# Mutating a minibinder against a Nudix hydrolase domain

The target was a Nudix hydrolase domain-containing protein from the Parcubacteria group.

Target sequence: MKYEYLKFKNDMKKTKKTIGLIIIFKDKEKCFTAALQMRGGFNTEKNKPETYKNASQLTVHGGINKKENEIEALLRETKEELGAKFAKIIELNKNKLIEVNRIKNDKISVVNFGLILTKIDLDKIKINKQTGGSLRLISKNEIRNIRELKPSEKTNGIADKNEIVMFSDDIEAVKLAFEKLTK

Starting binder sequence: SRYEEWIDEKIADFVDKVIRVGGIPPADRDELRRLLRRAVEDDAPASDWGAEVARASGNPEWVALFE

In silico complex, binder last:
């Protein structure tokens, strides 16, 4: 157990650096829609039930590795979660990425980006079954209906899959992405 | 928050290993997770997390899990 505790201790002492991405597209002319992910019920990589089953999350999120900048991490995570073809689209549009928000404290650093793409661009998404769930489309008119996760939902999941439920910091990022990208 | 979820994941992974290898009964999983989360968040020195968990649980044998 000493090695496992030392590993755990070291992990907990590091500031966690992360990125996120919110993709917005126009659906059927003038209807701005976010393309996010929804969690599944089982984590095949860890061979255990997923926490917050059916919760919605950003299009991409993940850690920034040692010797990566934020854009490099975003492209790597996009490739892992949504496939190489979609990651190439993000790369070709990297100069159009906007910073939606940035949060930093002693324990975590988060930067969230936003990007407007076309519906055709989104057809290149291939969700990785091991790291992702399914695609969740949320129109601008639906953002007022997003509910914050409850602690009880960690193990029980979201009972109604049609309900849009997210962590509060993800809700804020999505709202800001719509505000900044669709004016 | 993503930080809270990341912390919970790391604690859960460690506790699952303790249950599997360290001989702690599965019934104690939630208590061990809760107490360890609290020790980590109360800014206790990492060398003291085991002692704090053992003291708070009333299970002095739990110190060996952190050695």
């Amino acid at each position: 157990m000493k090695y496992e505790y030392l590993k755990f201790k070291n992990d907990m002492k590091k500031t966690k650096k992360t990125i996120g991405l919110i993709i917005i597209f126009k659906d059927k002319e003038k209807c701005f829609t976010a393309a996010l992910q929804m969690r599944g019920g089982f984590n095949t990589e860890k061979n255990k039930p997923e926490t917050y089953k059916n919760a919605s999350q950003l299009t991409v999120h993940g850690g920034i590795n040692k010797k990566e900048n934020e854009i490099e991490a975003l492209l790597r995570e996009t490739k892992e979660e949504l496939g190489a073809k979609f990651a190439k689209i993000i790369e070709l549009n990297k100069n159009k990425l906007i910073e939606v928000n940035r949060i930093k404290n002693d324990k975590i650093s988060v930067v969230n980006f936003g990007l407007i793409l076309t519906k055709i661009d989104l057809d290149k998404i291939k969700i990785n079954k091991q790291t992702g769930g399914s695609l969740r489309l949320i129109s601008k008119n639906e953002i007022r209906n997003i509910r914050e996760l409850k602690p009880s939902e960690k193990t029980n999941g979201i009972a109604d899959k049609n309900e849009i439920v997210m962590f509060s910091d993800d809700i804020e990022a999505v709202k800001l992405a719509f505000e900044k990208l669709t004016k | 928050s993503r930080y809270e979820e990341w912390i919970d994941e790391k604690i859960a992974d460690f506790v699952d290993k303790v249950i599997r290898v360290g001989g702690i009964p599965p019934a104690d999983r939630d208590e061990l997770r809760r107490l360890l989360r609290r020790a980590v968040e109360d800014d206790a020195p990492a060398s003291d997390w085991g002692a704090e968990v053992a003291r708070a649980s009333g299970n002095p044998e739990w110190v060996a899990l952190f050695e």

All structures and binding outcomes described here were computed by a model, and none was measured.

## The first helix and the chain's end

The first mutant carried D8E in binder helix 1, where D8 formed a salt bridge with target K154. Here the mutation kept predicted binding about steady, and the starting design remained the parent sequence. E8 made the same bridge, suggesting that either acid could reach the lysine.

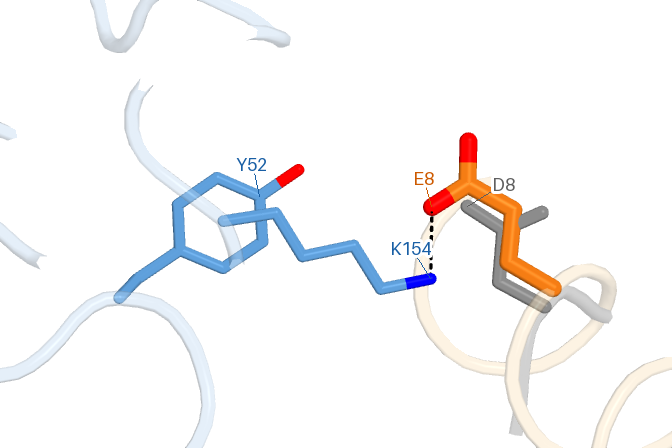
D8E beside target Y52 and K154, with the old side chain gray, the new one orange and target residues blue. Throughout, dashed lines are the polar contacts of just the one model drawn; the discussion ignores those that don't recur across predictions.

E5Y replaced a helix 1 glutamate that paired with target R39 and lay against F167. Compared with the parent sequence, the mutant was predicted to bind better, and it became the new parent. The tyrosine contacted target R39, Y52, H61 and F167, while binder R2 gained packing against target I108 and V110. Broader packing probably outweighed the lost charge pair.

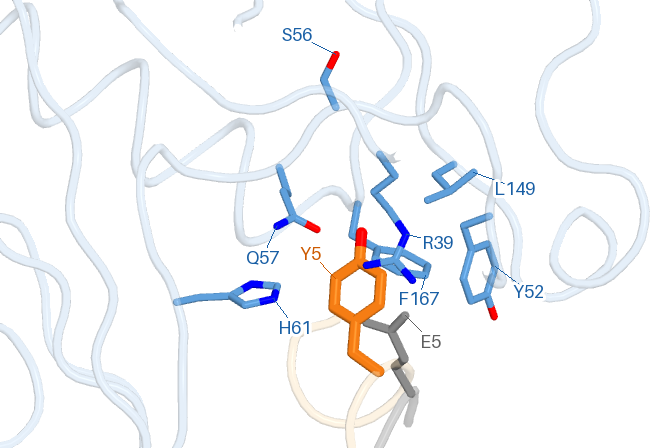
E5Y among target R39, Y52, H61 and F167.

E67M changed the binder's last residue, which only grazed target K2. This variant was essentially no different from the parent sequence in modelled binding and was not kept. Methionine also merely brushed K2, so its hydrophobic side chain presumably found little to cover.

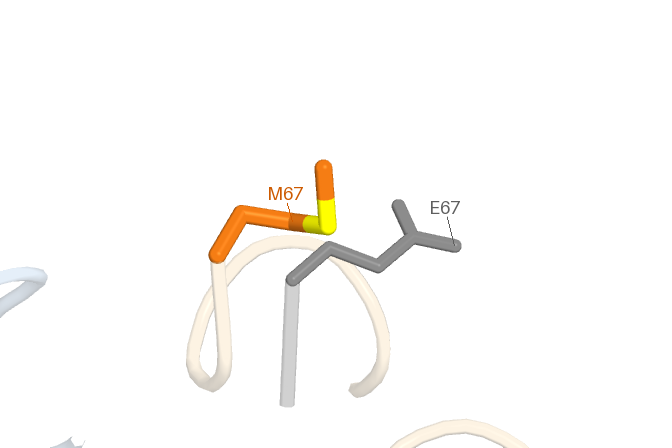
E67M, with no target residue near enough to be drawn.

R2M replaced a helix 1 arginine that lay against target T18, H61, I108 and V110. It also formed a salt bridge with target D170 and hydrogen bonds with N112, the I19 backbone and, through its own backbone, D169. The mutation was computed to be strongly unfavorable and was discarded. The mutant could not be placed reliably, plausibly because methionine supplies neither the charge nor the side-chain hydrogen bonds of arginine.

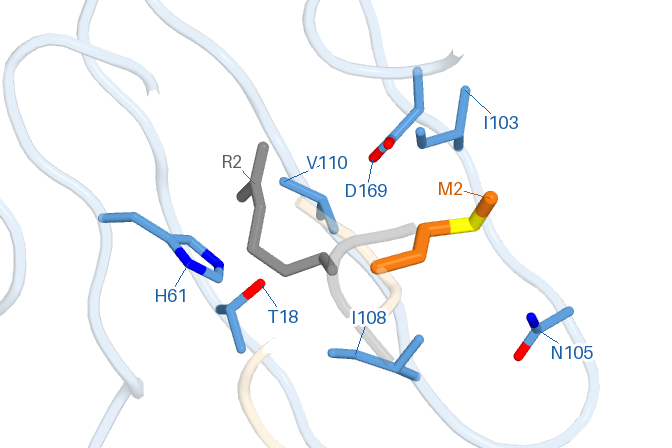
R2M among target T18, H61, I108, V110 and D169.

W6R exchanged a helix 1 tryptophan resting on target M12 and K16. With W6R, predicted affinity fell sharply, and the parent sequence stood. No dependable binding arrangement emerged. Trading an aromatic surface for a positive charge near target K16 may have been responsible.

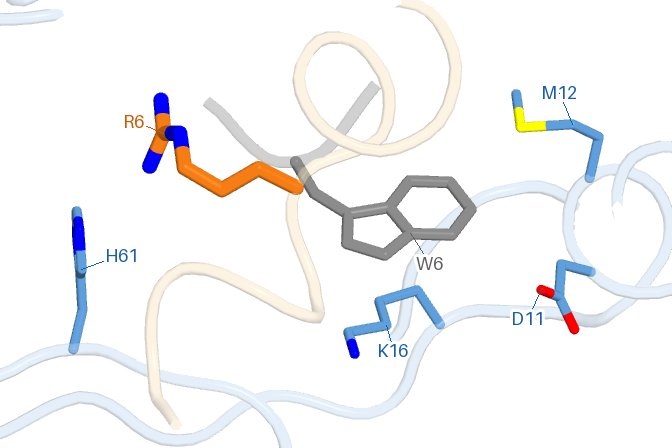
W6R laid onto the earlier design's pose, with target D11, M12, K16 and H61.

## Helix 2 and the target's N-terminal region

E41D shortened a helix 2 glutamate that made glancing contact with target K107. Here the mutation left expected binding about level and was not retained. D41 had no persistent target contact, consistent with a peripheral position.

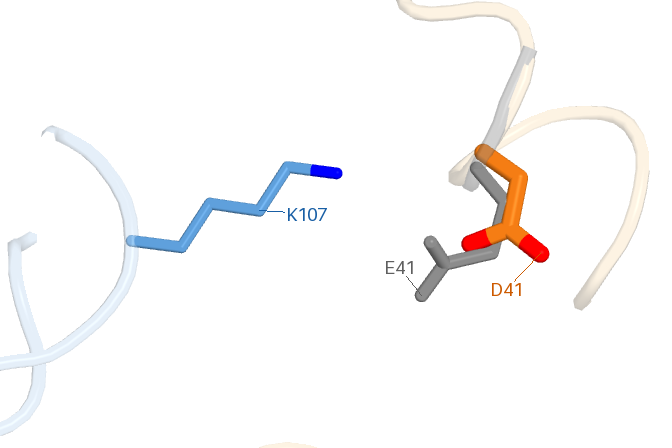
E41D near target K107.

F14I altered a helix 1 phenylalanine lying across target M1, E4, Y5 and F8. Against the parent sequence, the prediction was worse, so F14 stayed. Isoleucine reached the last three but not M1, and binder K10 lost its packing with target D11 and M12. The smaller, branched side chain apparently covered this surface less well.

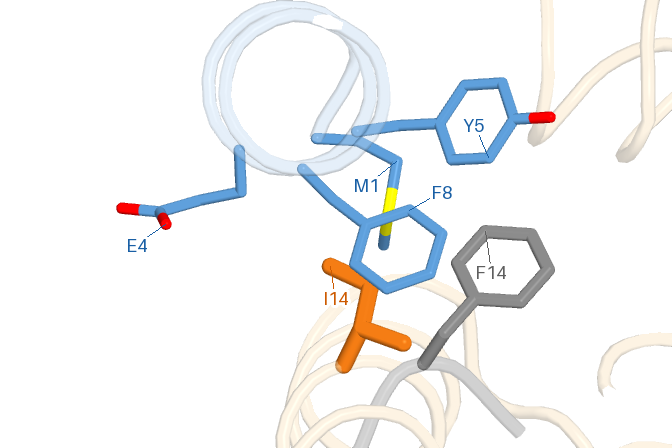
F14I against target M1, E4, Y5 and F8.

F66H changed a helix 4 ring that rested against target Y5. This variant was predicted to be a weaker binder than the parent sequence and was dropped. Histidine lost that contact and only skimmed target K2, while other contacts shifted across the interface. Its more polar ring was probably a poorer partner for the target tyrosine.

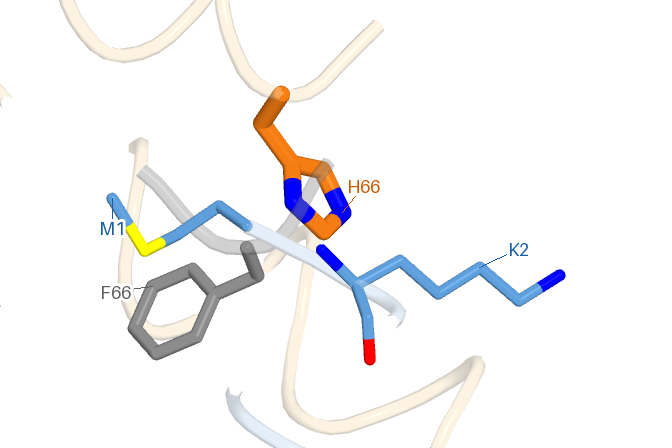
F66H near target M1 and K2, with the old binder laid onto the new pose.

## Along the binding face of helix 1

I11M replaced an isoleucine in contact with target F8. The mutation was favorable for predicted binding and joined E5Y in the parent sequence. M11 touched both F8 and M12 of the target, and binder L36 and V40 gained contacts with target Y5 and M12, respectively. The longer, flexible side chain may have let these nonpolar surfaces fit more closely.

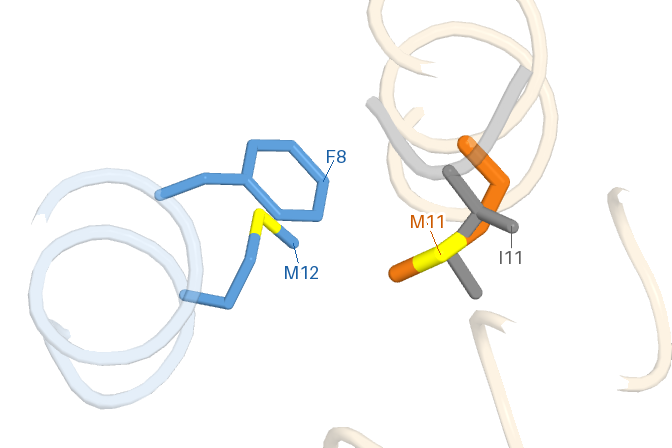
I11M beside target F8 and M12.

W6Y changed the binder tryptophan, which in this parent sequence held no consistent target contact. With W6Y, modelled affinity fell steeply, and the mutant was set aside. Its position on the target was uncertain, and the contacts did not explain the loss.

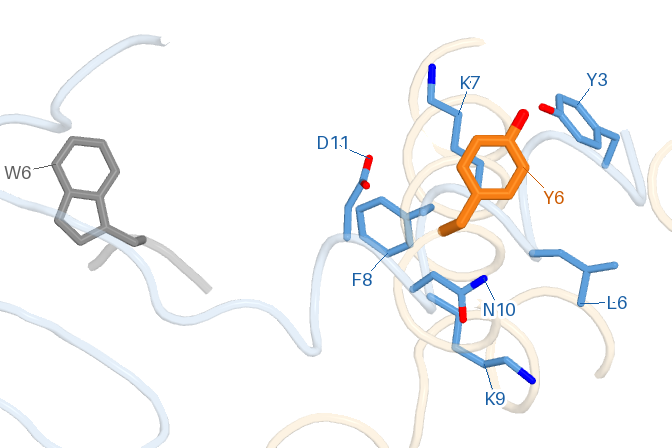
W6Y laid onto the earlier design's pose, with target residues including K7, F8 and D11.

K10A trimmed a binder lysine that leaned on target F8 and M12. Here the mutation raised predicted binding and was carried forward with E5Y and I11M. Alanine kept both contacts and added none. One possible benefit was the removal of a positive charge from a nonpolar patch near target K16.

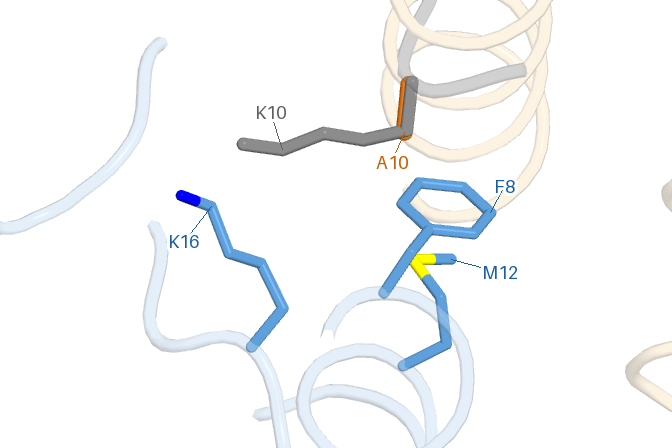
K10A with target F8, M12 and K16.

W6Y was then made in the parent sequence containing A10, where W6 contacted target M12 and K16. Mutant and parent were computed to be roughly equivalent, and tryptophan was retained. Tyrosine touched only K16. The contrast with the earlier W6Y mutant suggested that tolerance depended on binder residue 10, one helical turn away, although that earlier structure was uncertain.

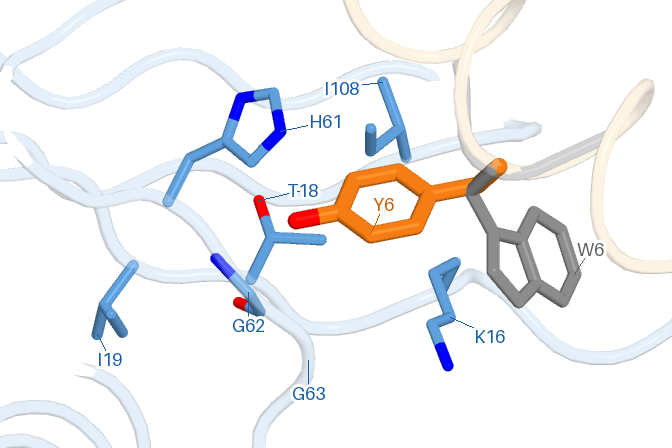
W6Y near target K16, T18, H61 and I108.

V18F enlarged a binder valine that touched target M1. This variant was a weaker predicted binder than the parent sequence and was not adopted. Phenylalanine still met M1, but the backbone hydrogen bond between binder L65 and target M1 disappeared. The bulky ring may have displaced the end of the target chain.

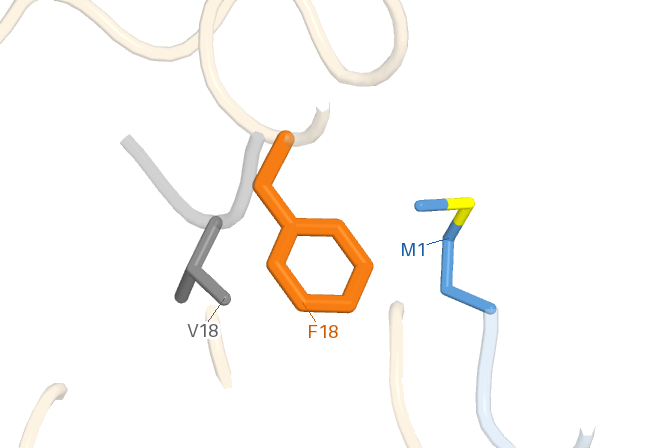
V18F beside target M1.

Y5E restored the original glutamate in place of the binder tyrosine, which now contacted target R39, Y52, Q57, H61 and F167. The reversal was unfavorable in the model, so tyrosine stayed. Glutamate paired with target R39, hydrogen-bonded to T51 and touched F167, but binder R2 lost its contacts with target I19, I108 and V110. The tyrosine thus seemed both to fill its own site and to help seat R2.

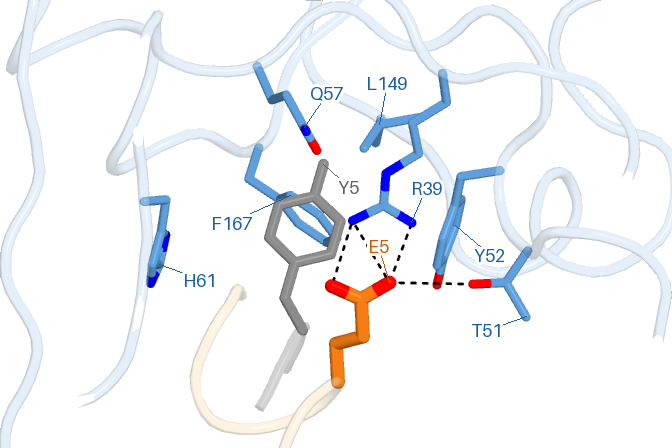
Y5E among target R39, T51, Y52, Q57, H61 and F167.

## Contacts from helices 3 and 1

A46S added a hydroxyl to a helix 3 alanine nestled against target K2 and Y5. With A46S, expected affinity dropped greatly, and alanine was kept. Serine made no lasting target contact, and the backbone hydrogen bond from binder D43 to target K9 was lost. This close approach probably suited a small nonpolar group better than a polar one.

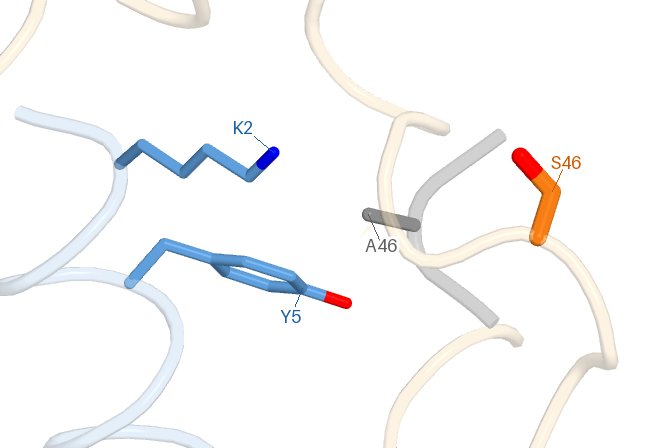
A46S beside target K2 and Y5.

A10E replaced the helix 1 alanine touching target F8 and M12. Here the mutation held predicted binding about steady and was not taken up. Glutamate preserved both contacts, although binder E9 lost its salt bridge with target K46. Since a long acidic side chain was tolerated, the gain from K10A more likely came from removing lysine than from small size alone.

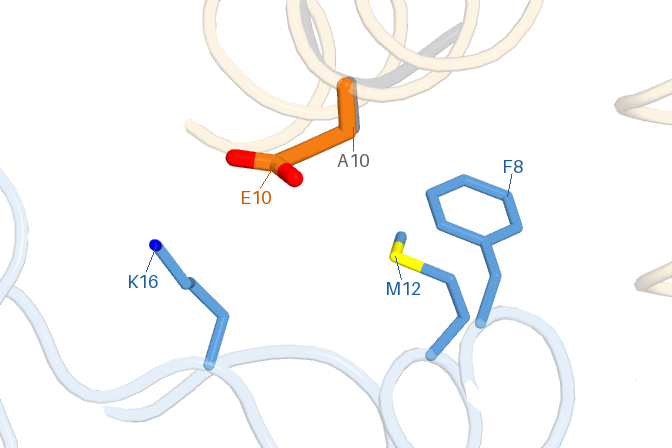
A10E with target F8, M12 and K16.

Y5H put a smaller ring in place of the helix 1 tyrosine that met target R39, Y52, Q57, H61 and F167. Relative to the parent sequence, predicted binding was far worse, and the mutant was rejected. No trustworthy structure was obtained to explain this, but an aromatic ring alone appeared insufficient.

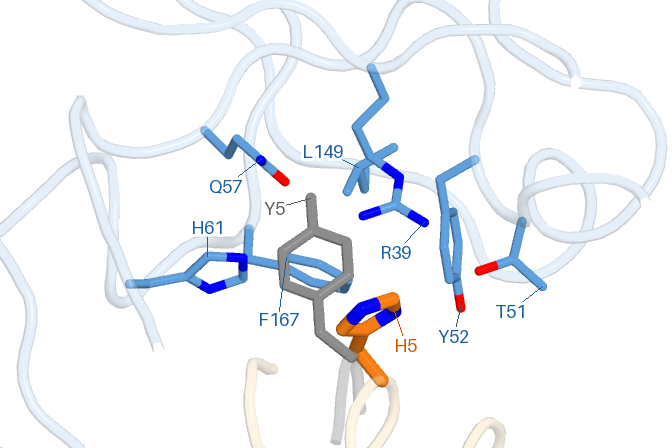
Y5H among target R39, Y52, Q57, H61 and F167.

## The interface as a whole

The best design combined E5Y, K10A and I11M and was predicted to bind far better than the starting binder, with a confidently modelled interface.

Final binder sequence: SRYEYWIDEAMADFVDKVIRVGGIPPADRDELRRLLRRAVEDDAPASDWGAEVARASGNPEWVALFE

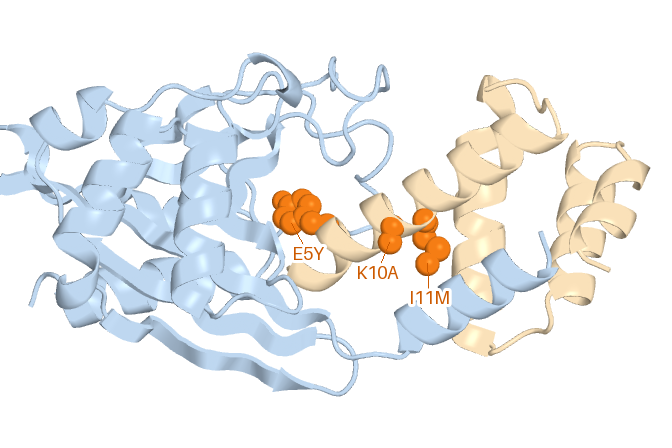
The final complex, with the target pale blue, the binder pale orange and side chains that differ from the start as orange spheres.

Near the start of helix 1, the predictions favored arginine at binder position 2, for its hydrogen bonds and pairing with target D170, and tyrosine at position 5, spread across target R39, Y52, Q57, H61 and F167. Tryptophan was the safest choice at position 6, and either acid at position 8 could pair with target K154.

Against target M1, Y5, F8 and M12, the predictions favored nonpolar binder side chains of fitting size: methionine at 11, phenylalanine at 14 and 66, valine at 18 and alanine at 46. Position 10 accepted alanine or glutamate. The models argued against methionine at 2, glutamate or histidine at 5, positive charge at 6 or 10, isoleucine at 14, a bulky ring at 18, and polar replacements at 46 or 66.